# Reshaping a minibinder against Chlamydia felis RuvC

The target is RuvC from Chlamydia felis, a nuclease that resolves Holliday junctions in DNA. All structures and binding effects described here are computed, not measured.

Target sequence: MTQLIMGIDPGTLVSGYAIILVEQRYKIRAHSYGAIRLSSKDSLTQRYKQLFQTISGVLNDITPDAVVLETQYVHKNPQSTIKLGMARGVLVLAAALRDIPVFEYAPNVAKRAVVGRGNASKQQVQLMVSKMLNIPDVLNANCEDIADAFALAICHAHTSSYDFLGVR

Starting design: GLSPADQRRARFVRELMKDYRAVVLERKKAKKGSAKYNELDADAYTLRADILFVISFLPPKEAKKLEKQFDDLQEELARQ

Predicted starting complex, target first:
Amino acid sequence: MTQLIMGIDPGTLVSGYAIILVEQRYKIRAHSYGAIRLSSKDSLTQRYKQLFQTISGVLNDITPDAVVLETQYVHKNPQSTIKLGMARGVLVLAAALRDIPVFEYAPNVAKRAVVGRGNASKQQVQLMVSKMLNIPDVLNANCEDIADAFALAICHAHTSSYDFLGVR
Amino acid sequence: GLSPADQRRARFVRELMKDYRAVVLERKKAKKGSAKYNELDADAYTLRADILFVISFLPPKEAKKLEKQFDDLQEELARQ
Repeated sequence: MTQLIMGIDPGTLVSGYAIILVEQRYKIRAHSYGAIRLSSKDSLTQRYKQLFQTISGVLNDITPDAVVLETQYVHKNPQSTIKLGMARGVLVLAAALRDIPVFEYAPNVAKRAVVGRGNASKQQVQLMVSKMLNIPDVLNANCEDIADAFALAICHAHTSSYDFLGVR
Repeated sequence: GLSPADQRRARFVRELMKDYRAVVLERKKAKKGSAKYNELDADAYTLRADILFVISFLPPKEAKKLEKQFDDLQEELARQ
């Protein structure tokens, strides 16, 4: 059964997104990917509006079967935590308005799904994503957020295919 | 004994190893650098990641056992 899975690595200024096509258990392909870049010179209201409009455009063009986010980590800097939570809320709302289910995975779980270890470096994640999806461009330094978004999508593909494993 | 969930995980790992064997053997038949070879190479990397992921949820003794079986499989296929 084919499935489109969208991973999103949200950020306060830069959010990476990536869509994979799952044709079979281990036959996955990169479908599309990009980054949503917001300006620090814009008000928070303007940034959230731009984020919502941009992700909504992507979702209109490509309606995935699932949206996958990283579980939010509570940081000692509460303003950063709040701003990231608001950005995540915008992304969840865009998916919810389209009745697209949203799933969350901890960063160590996503890394385990791609590299085999929860403590993998960002470079190790980029390398494995590039090999698993045959997309060497993701190795570029400015693609770390996109590689993380792919890792979330791959994690969901592996986890959702194994419902009887009790991983959920 | 293993929990029912751990029994399913171990069984699934062994099924993924069968798929891994099949993909690697097909890759050996494809011309290196061809589109077919590259597709099978990506499939093999995905299966490897899948196997290690499921193993990571198993108790240490069972995980080590399956890791050794997978290592042995990879060594066997490298010799062919």

The 80-residue binder lays its second helix along the target. Its Tyr45, Thr46 and Ala49 gather around target Met132, while its Phe53 rests on target Val109, Arg112, Ala113 and His158. The first helix reaches the target loops bearing Arg25, Tyr26, Tyr162 and Phe164. Below, swapped residues always belong to the binder, and the partners they touch belong to the target.

Round 1. Asp43→Gln and Ala49→Ser alter the second helix, where Asp43 touches Tyr26 and forms a salt bridge with Lys27, and Ala49 meets Met132. The pair is expected to reduce affinity greatly and is dropped. The binder cannot be placed reliably, so no contacts are available to explain why.

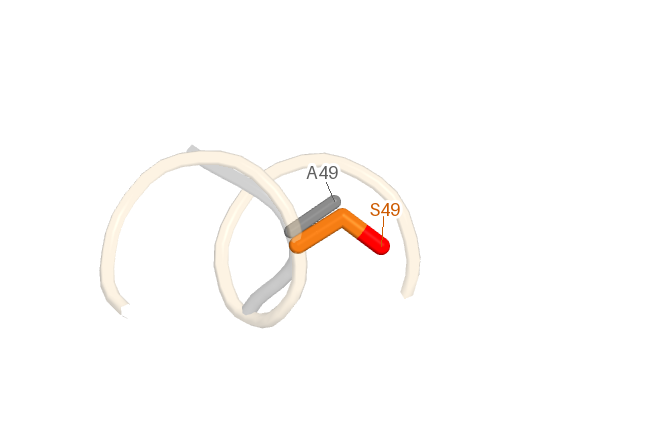
Ala49→Ser, with the old binder laid onto the new pose and no target residue near enough to draw; close-ups show old side chains gray, new ones orange and target residues blue. In every panel, a dashed line is a polar contact in that particular model; some don't hold up in repeat predictions, and the text doesn't count them.

Round 2. Ala42→Ser and Phe57→Tyr lie far apart on the second helix. Ala42 only grazes Lys131, Met132 and Asn134; Phe57 rests against Arg112 and Val167. These swaps are expected to enhance affinity, and both are kept. Ser42 hydrogen-bonds to the Lys131 backbone, and Tyr57 retains the ring's contacts while bonding to Arg112. Either added hydroxyl could account for the gain.

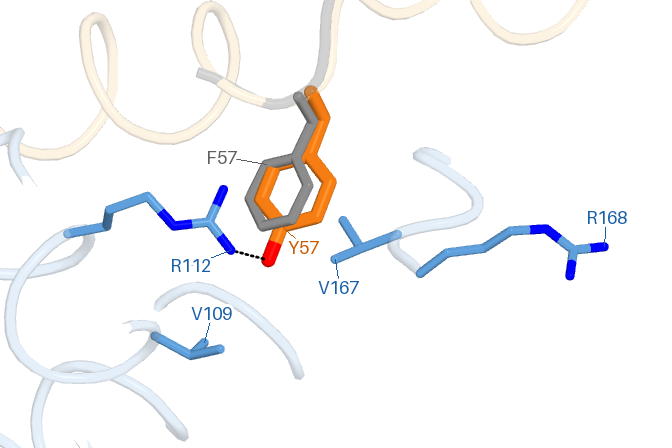
Phe57→Tyr beside target Val109, Arg112, Val167 and Arg168.

Round 3. Arg9→Gln replaces a first-helix residue bonded to the backbone of Leu165 and Gly166, and Asp50→Phe replaces a second-helix residue bonded to His158 and Tyr162. Enhanced affinity is expected, making this the best design so far. Gln9 hydrogen-bonds to Tyr162, and Phe50 nestles among Tyr26, His158, Ser161 and Tyr162. This aromatic patch may suit a ring better than a carboxylate, though the swaps share the credit.

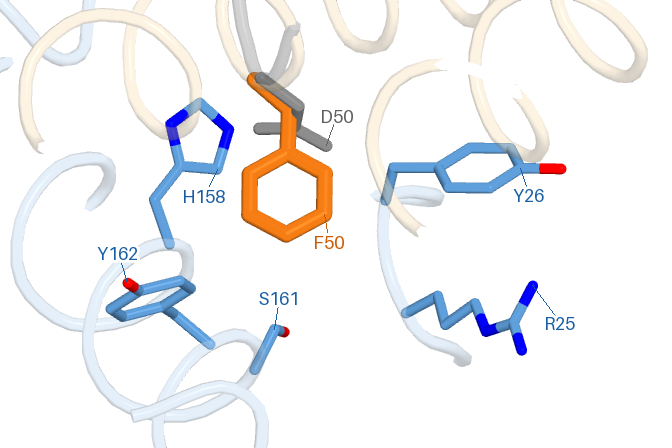
Asp50→Phe among target Tyr26, His158, Ser161 and Tyr162.

Round 4. Ala49→Ser, Phe50→His and Leu77→Val come together. Ala49 touches Val114 and Met132, Phe50 occupies the aromatic patch, and Leu77, on the third helix, has no steady partner. The set is expected to enhance affinity slightly and is carried forward. Ser49 and His50 both hydrogen-bond to His158, the latter to its backbone, plausibly offsetting the lost ring contacts. Val77 also lacks a steady partner.

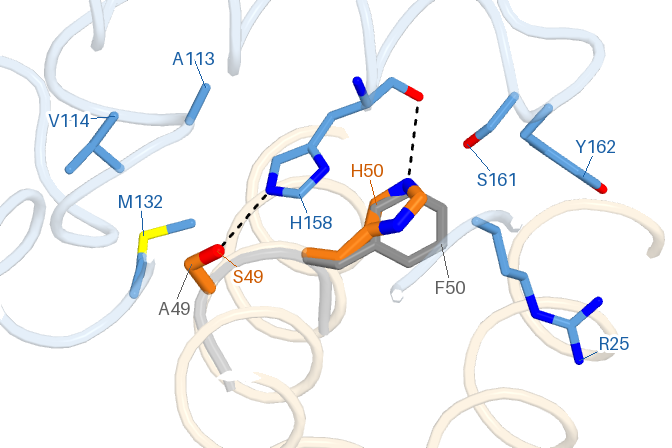
Ala49→Ser and Phe50→His near target Val114, Met132, His158 and Tyr162.

Round 5. Ser49→Ala and His50→Asp return both His158-bonding residues to their starting identities. A large reduction in affinity is expected, so neither stays. Both bonds disappear, and Asp50 pairs with Arg25, which loses its salt bridge to binder Asp19. The lost bonds or the added charge could be responsible.

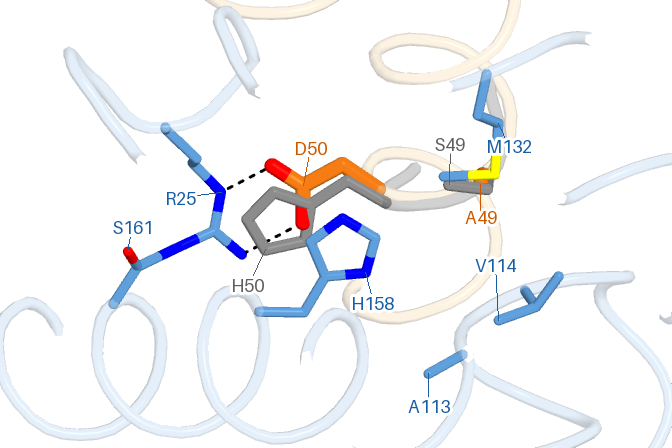
Ser49→Ala and His50→Asp near target Arg25, Met132 and His158.

Round 6. Gln9→Lys changes a residue now touching Phe164, while Asp43→Gln neutralizes one paired with Lys27 and Arg29. Predicted affinity hardly moves, and the round 4 design stands. Lys9 meets Tyr162, and Gln43 lies against Tyr26 and Lys27 without salt bridges, suggesting that those bridges are dispensable or compensated here.

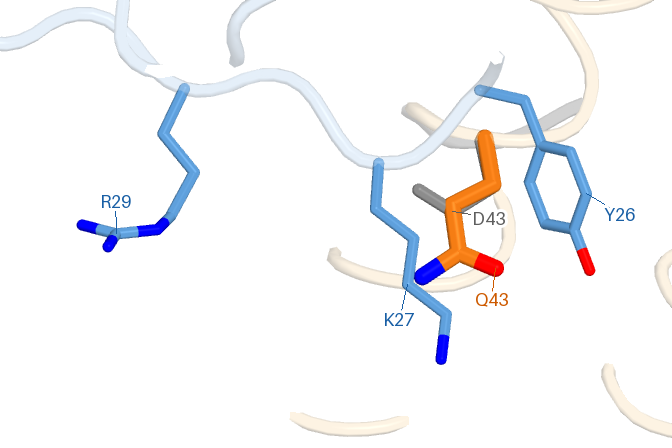
Asp43→Gln beside target Tyr26, Lys27 and Arg29.

Round 7. On the second helix, Glu39→Asp shortens a salt-bridge partner of Arg29, and Val54→Leu enlarges a neighbor of Phe164. Affinity is expected to stay about level, and neither swap is adopted. Asp39 scarcely reaches Arg29, while Leu54 meets Tyr162. That salt bridge probably contributes little.

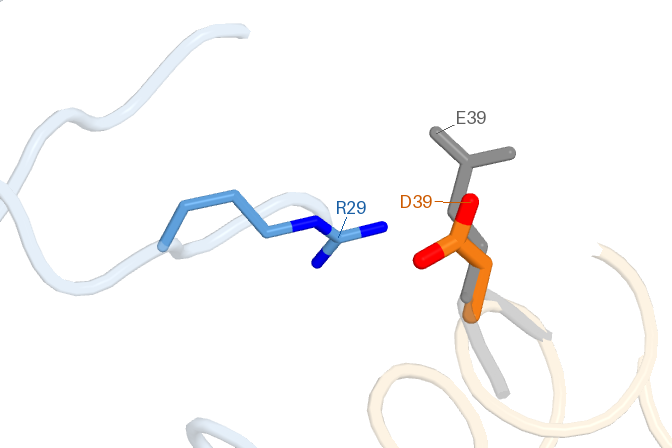
Glu39→Asp with target Arg29.

Round 8. Glu39→Asp now accompanies Ser49→Ala, altering the partners of Arg29 and His158 respectively. No appreciable change in affinity is expected, so the best design so far remains. Asp39 holds the salt bridge this time, and Ala49 still touches Val114 and Met132. The serine's hydrogen bond appears optional, which points to Asp50 as the likelier problem in round 5.

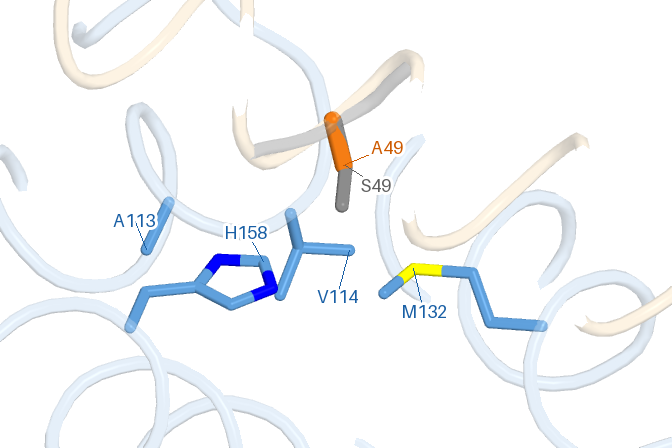
Ser49→Ala among target Ala113, Val114, Met132 and His158.

Round 9. Arg8→Tyr replaces a first-helix residue that brushes Tyr162, and Ser49→Trp puts a large ring in the space bounded by Val114, Met132 and His158. The combination is expected to reduce affinity sharply and is discarded. Trp49 reaches Val115, Gly116, Met128 and Met132, while target Arg29 loses both salt bridges. The bulk may push the helix out of position.

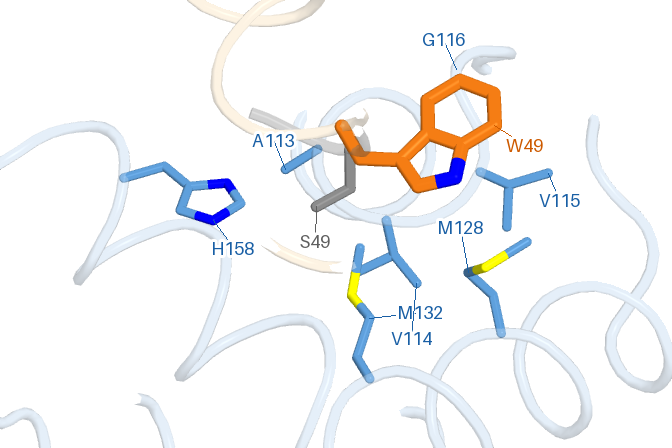
Ser49→Trp with target Val114, Val115, Gly116, Met128, Met132 and His158.

Round 10. Ser42→Leu, Val54→Trp and Tyr57→Asp change residues contacting the Lys131 backbone, Phe164 and Arg112, respectively. Reduced affinity is expected, and all are set aside. Leu42 touches Arg29 and Asn134, Trp54 meets Thr159 and Tyr162, and Asp57 pairs with Arg112. Binder Thr46 leaves target Met132, hinting that the larger side chains disturb the central fit.

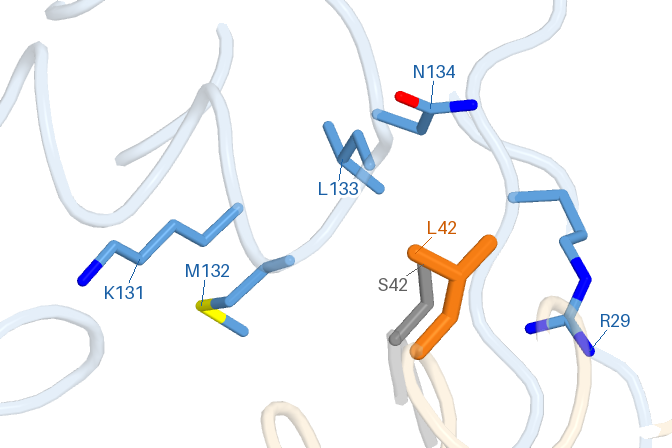
Ser42→Leu near target Arg29, Lys131 and Asn134.

Round 11. Gln9→Lys, Asp43→Glu and His50→Gln affect the Phe164 contact, the Lys27 and Arg29 salt bridges, and the His158 backbone bond. Expected affinity is much the same, and none is retained. Lys9 has no steady partner, Glu43 touches Tyr26 and Lys27, and Gln50 lies against His158 while bonding to Ser161. Another neutral polar residue apparently serves at position 50.

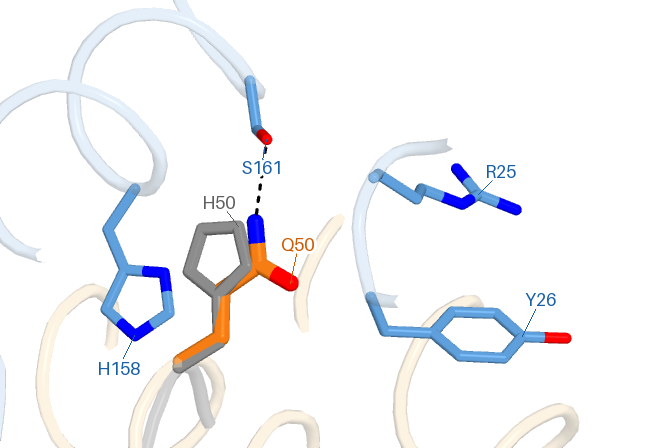
His50→Gln among target Arg25, Tyr26, His158 and Ser161.

Round 12. Gln9→Ile, Ser49→Gln and Tyr57→Asp replace partners of Phe164, His158 and Arg112, respectively. Together they are expected to reduce affinity substantially, and they are dropped. Ile9 keeps Phe164, Gln49 bonds to the backbone of Val114 and Val115, and Asp57 turns to Tyr162 and Arg168. Crowding at position 49 is again plausible, though losing the tyrosine may also matter.

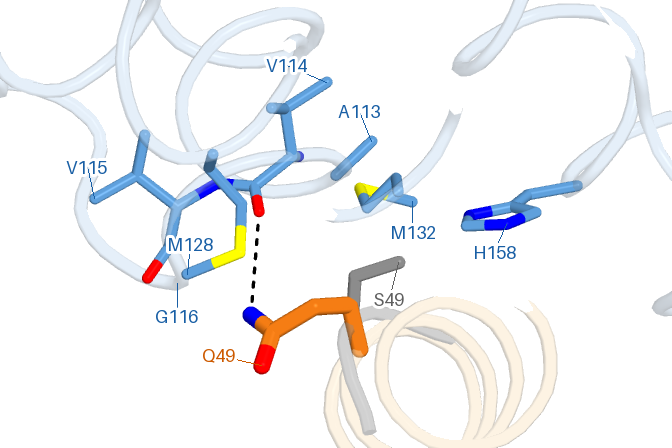
Ser49→Gln with target Val114, Val115, Met128 and Met132.

Round 13. Gln9→Lys, Asp43→Phe and Ser49→Gly alter the Phe164 contact, the Lys27 and Arg29 salt bridges, and a bond to His158. Affinity is predicted to hold roughly steady, leaving the best design so far in place. Lys9 touches Phe164, Phe43 leans on Lys27, and Gly49 makes only faint contact. Position 49 seems to tolerate shrinking better than growing.

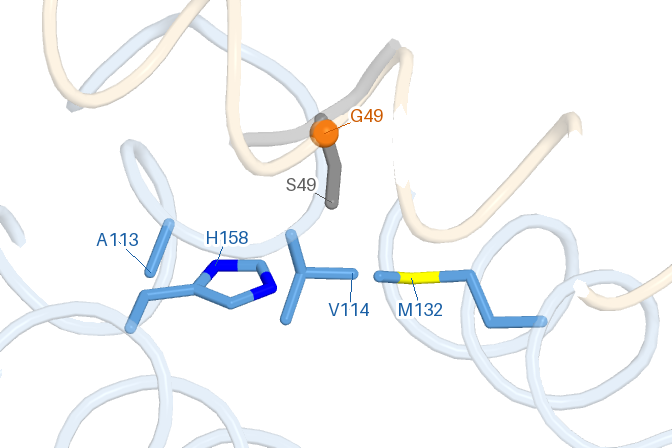
Ser49→Gly among target Ala113, Val114, Met132 and His158.

Round 14. Glu39→Trp, Ser42→Trp and Leu47→Val change second-helix contacts with Arg29, the Lys131 backbone and Tyr26. A steep reduction in affinity is expected, and the set is rejected. Trp39 and Val47 keep the same partners, but Trp42 trades the backbone bond for contact with Asn134, and binder Tyr45 loses target Met128. As in round 10, bulk at position 42 is a suspect, though never isolated.

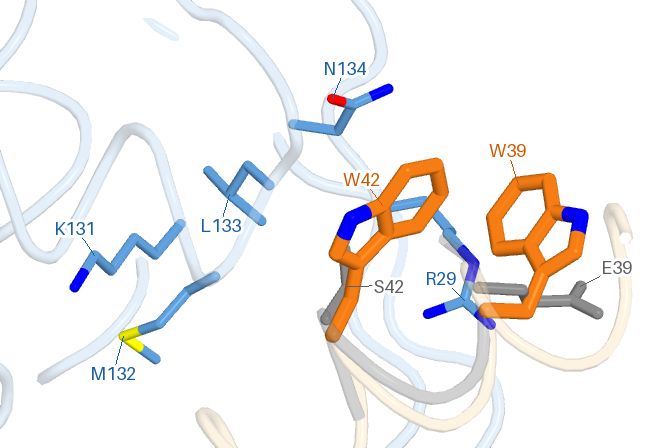
Ser42→Trp and Glu39→Trp near target Arg29, Lys131 and Asn134.

Round 15. Phe12→His changes a first-helix ring resting on Tyr162, and Thr46→Ser trims a residue touching Tyr26, Ile28 and Met132. The swaps are expected to leave affinity about unchanged and are not kept. His12 meets Leu165, while Ser46 only skims its neighbors. The contacts do not explain why this looser fit costs so little.

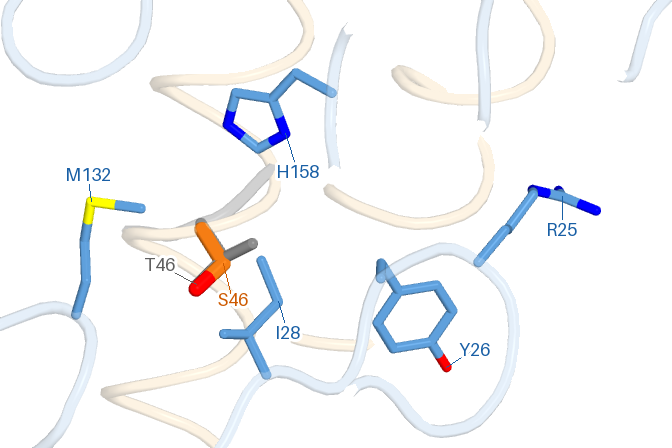
Thr46→Ser beside target Tyr26, Ile28, Met132 and His158.

The best design overall is that of round 4, which is expected to enhance affinity greatly over the start. It carries Arg9→Gln, Ala42→Ser, Ala49→Ser, Asp50→His, Phe57→Tyr and Leu77→Val.

Final design: GLSPADQRQARFVRELMKDYRAVVLERKKAKKGSAKYNELDSDAYTLRSHILFVISYLPPKEAKKLEKQFDDLQEEVARQ

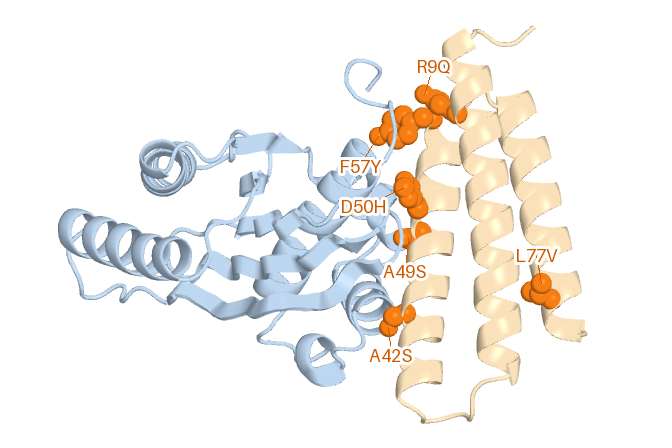
The final complex, with the target pale blue, the binder pale orange and side chains that differ from the start as orange spheres.

The predictions favor a closely seated second helix, with binder Tyr45 against target Met128 and Met132, and binder Phe53 against target Val109, Arg112, Ala113 and His158, although neither ring is ever swapped. They favor a small residue at binder position 49, a serine at 42 that can reach the target backbone, and an uncharged residue such as histidine or glutamine at 50. Tyrosine at 57 appears to suit target Arg112. Binder positions 9 and 43 accept varied side chains in several combinations, and the salt bridges to target Arg29 look optional.

The predictions disfavor bulk at binder positions 42 and 49 and aspartate at 50 or 57, though each lesson is inferred from combined swaps. They also disfavor pairing Gln43 with Ser49 in the starting design, yet tolerate that pair in round 6, so a swap must be judged in the design that carries it.